Interviewer: The target is Exportin-2-like, from Pancrustacea: ATINLVGEHKDNPTALKVIYNSLVVSSENFLESVETNQNYPLLILTLVERADVDMTIRIAGAVAFKNYVKRNWPLVEDEPDKIHASDREAIKGLILHLMLTSPEAIQKQLSDATAIIGKSDFPDKWPSLITDMVAKFGTGDFHIINGVLHTAHSLFKRYRHEFKSQKLWTEIKFVLDNFAKPFTELFK

The starting binder is: GFARRLEDGRQRPQEGDYGDDEDDLLDLLSQLLDLIEKFMKAFEKAKGMSPEERRRALEELRREIE

All structures and binding effects here are computed predictions, not measurements.

Do L28F and L33K help or harm binding?

Designer: They harm predicted binding severely, so the start remains our reference. Binder L28 touches target L176, while L33 lies against target H153, F156, K157 and R160. Lysine may be repelled there, but the mutant cannot be placed reliably, and either mutation could be responsible.

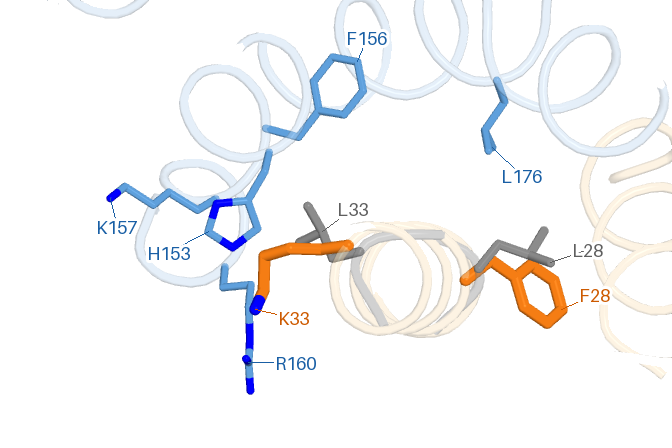
L33K and L28F near target H153, F156, K157, R160 and L176, with old side chains gray, new ones orange and target residues blue. Throughout, dashed lines are the polar contacts of just the one model drawn; the text goes by what most predictions agree on, which may be fewer bonds.

Interviewer: Do L33F, E37L, F39L and L58F strengthen or weaken the complex?

Designer: Neither, in the prediction. Binder F33 keeps leucine's partners, and L37 still touches target H153 without glutamate's hydrogen bond. The smaller L39 gives up target F142, I145 and N146 but gains F183, while F58 shifts from target F142 to F187.

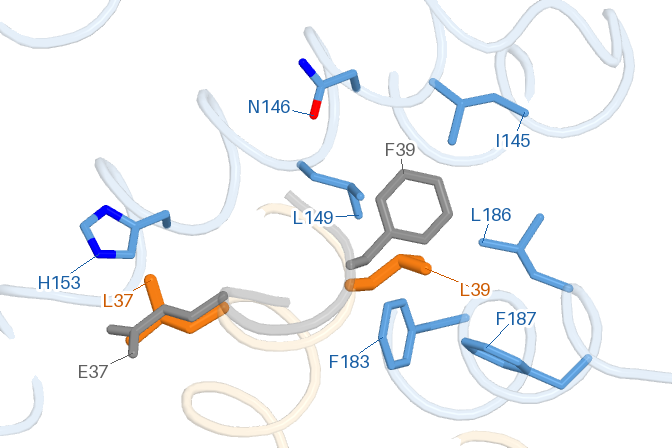
F39L and E37L near target I145, N146, L149, H153, F183 and F187.

Interviewer: If I introduce A3V and I65N, does binding go down?

Designer: No, predicted binding holds steady. Valine keeps alanine's contact with target T184, while polar N65 lets go of target T184 and F187. A new salt bridge from binder E7 to target K188 may compensate.

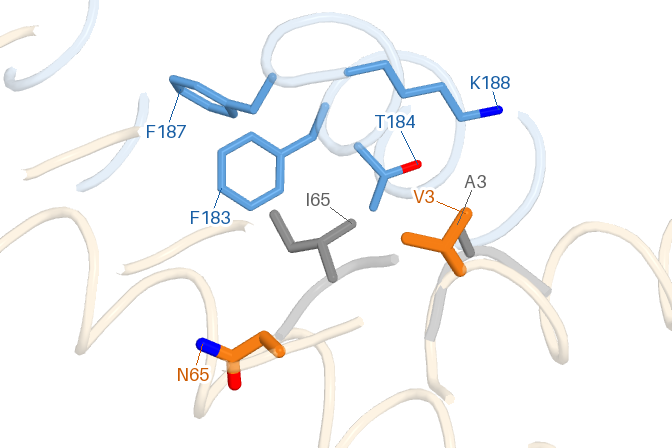
A3V and I65N beside target F183, T184, F187 and K188.

Interviewer: Does R10F cost us any binding?

Designer: No cost is predicted. Arginine forms a salt bridge with target D177 but sits near positively charged K181. Phenylalanine rests against both and target L176, so losing an attraction and a repulsion may even out.

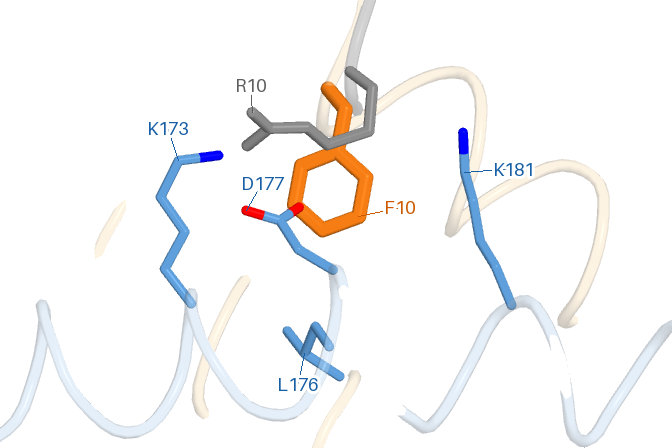
R10F with target K173, L176, D177 and K181.

Interviewer: Tell me plainly whether A3L and L26F help or harm.

Designer: Neither, really, as modelled. Binder position 3 still touches target T184, and position 26 trades target W169 for L168 and I172, exchanging one hydrophobic surface for another.

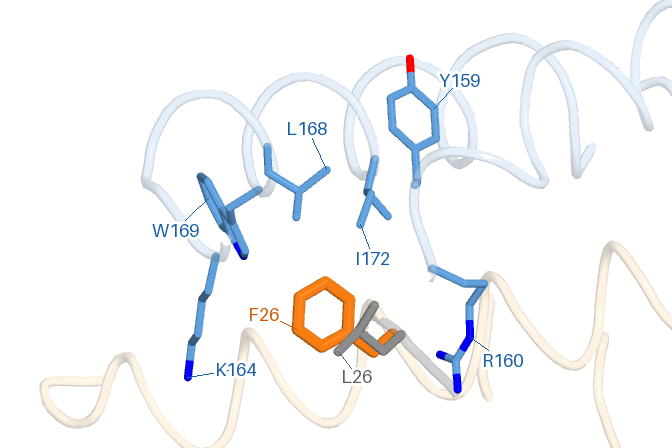
L26F near target L168, W169 and I172.

Interviewer: Do E22H and L33I strengthen or weaken the complex?

Designer: They strengthen the predicted complex, and both enter the reference. Histidine preserves the hydrogen bond to target W169. Isoleucine keeps target F156 and R160, and that arginine gains a salt bridge with binder D34 and a backbone hydrogen bond with binder S30. Isoleucine's shape may let the arginine settle, though this round doesn't separate the mutations.

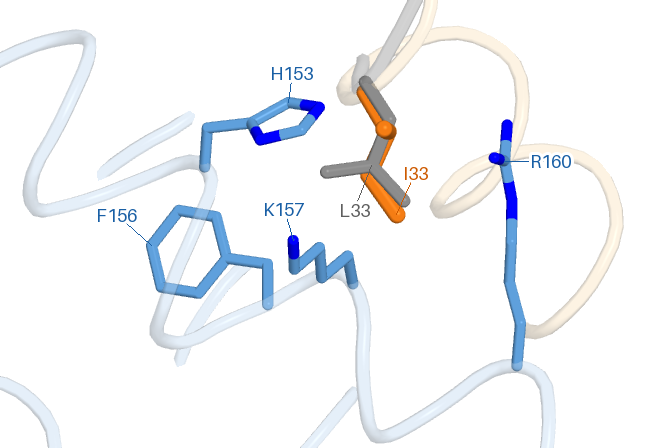
L33I among target H153, F156, K157 and R160.

Interviewer: So if I introduce L32M and I36F, does binding drop?

Designer: No, it is expected to hold. Both positions already meet target F156 and F183. Methionine adds target L176, and phenylalanine adds A152 and F179. However, binder L25 and L26 lose target W169, possibly cancelling the gain.

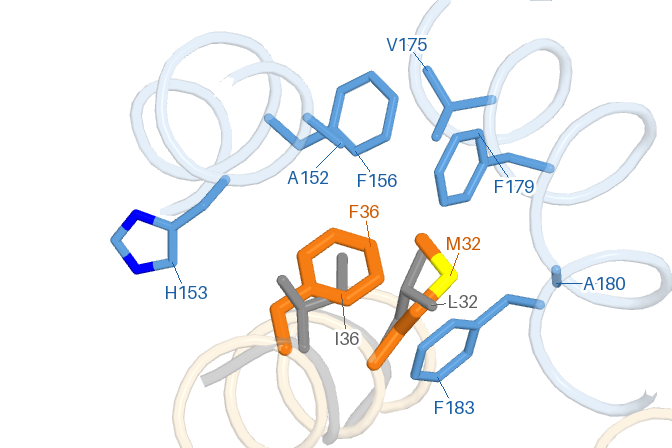
I36F and L32M near target A152, F156, F179 and F183.

Interviewer: Does F43M cost us anything?

Designer: Yes, predicted binding falls, so the reference stands. The binder's ring touches target F142, I145, N146 and F187, whereas methionine reaches only F142 and N146. Binder R62 also loses hydrogen bonds to the target backbone, which may contribute.

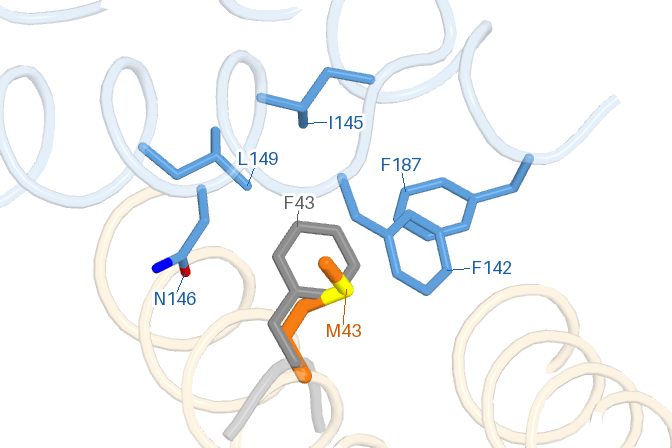
F43M beside target F142, I145, N146 and F187.

Interviewer: Does D34N help or harm?

Designer: Neither, by prediction. The salt bridge to target R160 becomes a hydrogen bond, suggesting that a neutral polar partner is enough.

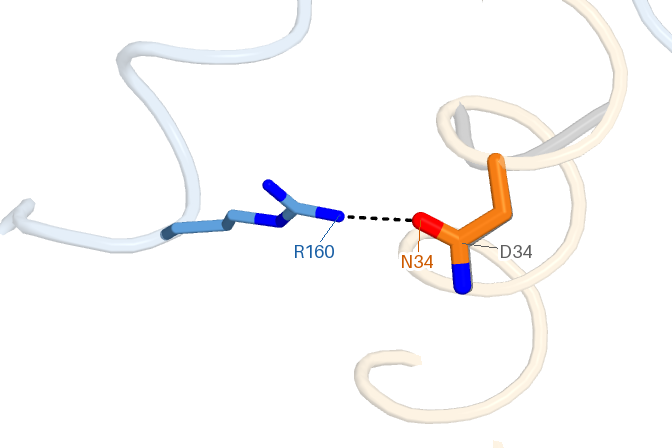
D34N beside target R160.

Interviewer: Do G9W, L29F, F43M and E66L strengthen or weaken the complex?

Designer: They strengthen it in the prediction, and all carry forward. Tryptophan reaches target K173 and L176, where glycine had no lasting contact. Binder F29 keeps target Y159 and I172 and adds F156, V175 and L176, a hydrophobic patch suited to a ring. Binder L66 lies against target F187 and K188, whereas glutamate only grazed K188. F43M again reduces contact and was unfavorable alone, so the others probably outweigh it.

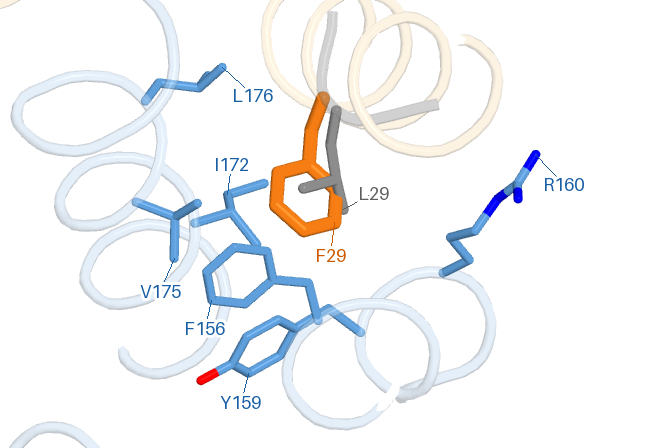
L29F among target F156, Y159, I172, V175 and L176.

Interviewer: If I introduce W9M and M40N, does binding go down?

Designer: No, computed binding stays level. Binder M9 keeps target L176 but loses K173, which binder Y18 picks up. Binder N40 keeps target H150 but leaves H153, which also loses its hydrogen bond with binder E37.

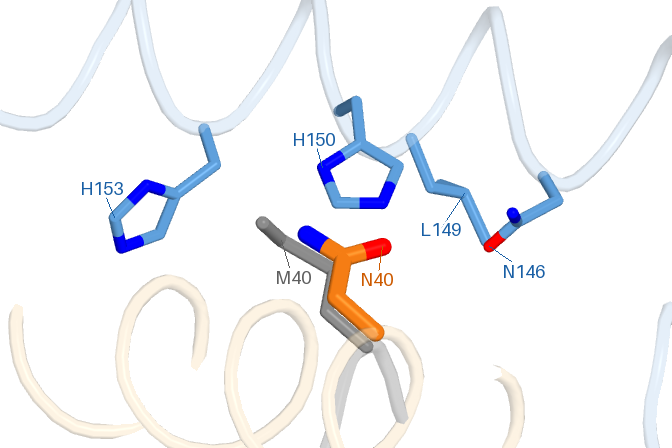
M40N near target N146, L149, H150 and H153.

Interviewer: Does I33L cost any binding?

Designer: No, predicted binding holds. Restoring leucine adds target H153 to F156, K157 and R160. Either side chain seems to serve here, which cautions against crediting isoleucine alone for the earlier gain.

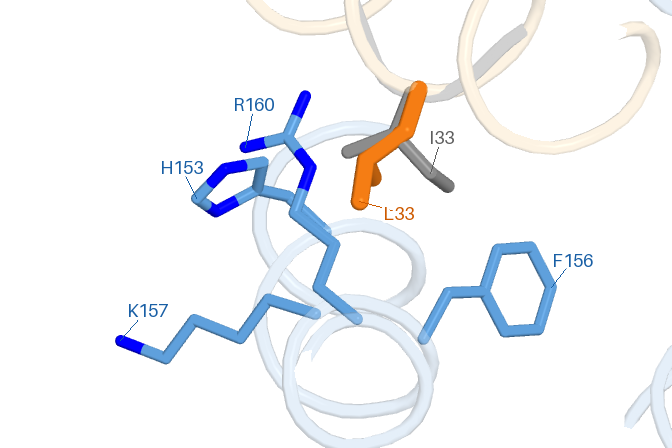
I33L with target H153, F156, K157 and R160.

Interviewer: Tell me plainly whether I65V helps or harms.

Designer: It helps predicted binding and joins the reference. Isoleucine touches target F183, T184 and F187, while the shorter valine has no persistent target contact. Meanwhile, binder I36 gains target F156 and F179, and binder F39 gains F183. The binder's second helix may seat better, but other contacts vanish, so the explanation is uncertain.

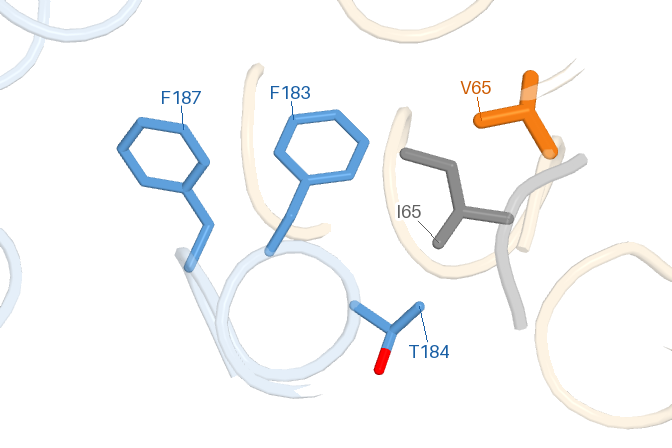
I65V near target F183, T184 and F187.

Interviewer: Do H22I, E37D, M40L and E59L strengthen or weaken the complex?

Designer: Neither, as modelled. Binder I22 loses the hydrogen bond to target W169 but still touches it and adds K164. The shorter D37 gives up bonds to target H153 and R160. Binder L40 keeps methionine's partners, and L59 settles against target K188. New hydrogen bonds from binder R10 and Q14 may offset the losses.

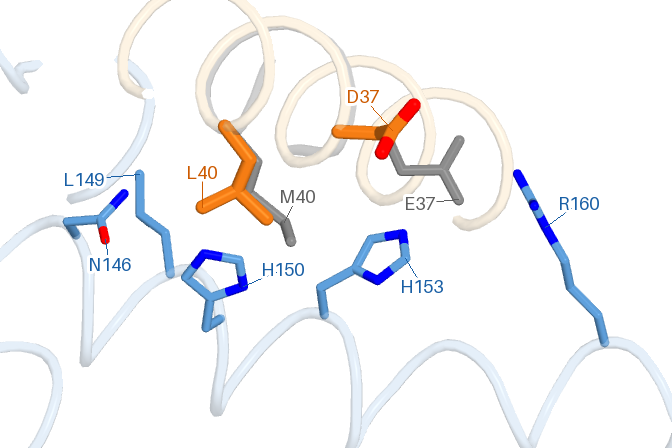
M40L and E37D near target L149, H150, H153 and R160.

Interviewer: So if I introduce S30N, does binding drop?

Designer: No, it is predicted to hold steady. Asparagine keeps the backbone hydrogen bond with target R160 and adds another, perhaps worth little because water competes for such groups.

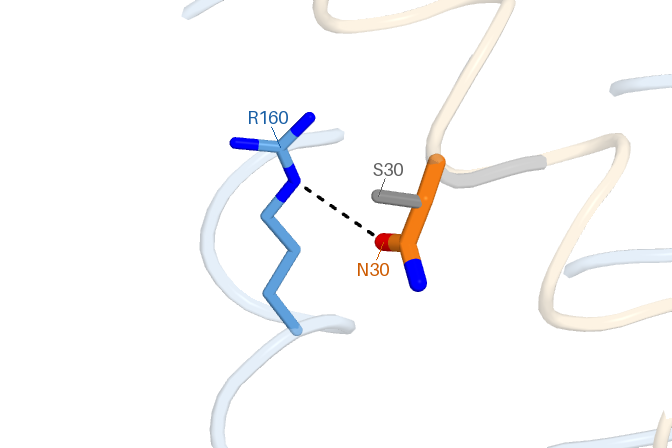
S30N beside target R160.

Interviewer: Which design comes out best?

Designer: The one carrying G9W, E22H, L29F, L33I, F43M, I65V and E66L. Its interface is confidently modelled, and it is predicted to bind far better than the start: GFARRLEDWRQRPQEGDYGDDHDDLLDLFSQLIDLIEKFMKAMEKAKGMSPEERRRALEELRREVL

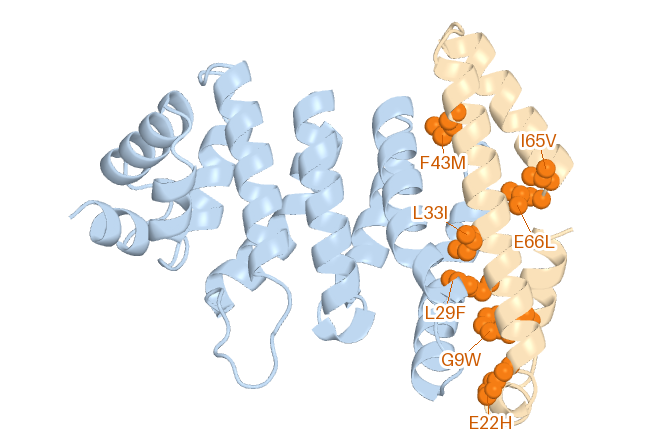
The final complex, with the target pale blue, the binder pale orange and side chains that differ from the start as orange spheres.

Interviewer: What does this target want from a binder?

Designer: The predictions favor a hydrophobic face on the binder's second helix, with L25, F29, L32, I33, I36 and F39 covering target F156, I172, L176, F183 and F187. Aromatics at binder 9 and 29 and leucine at 66 belong to a favorable combination, although methionine also seems to serve at 9.

Around that face, they favor keeping a partner for target W169, such as binder H22, and polar partners for target R160 at binder 30 and 34, where charge appears optional. At binder 65, valine is preferred to isoleucine.

They argue against pairing lysine at binder 33 with phenylalanine at 28, and against removing the ring at 43 on its own, even though the best design carries methionine there. Extra bulk at binder 32 and 36 brings more local contact but no predicted gain.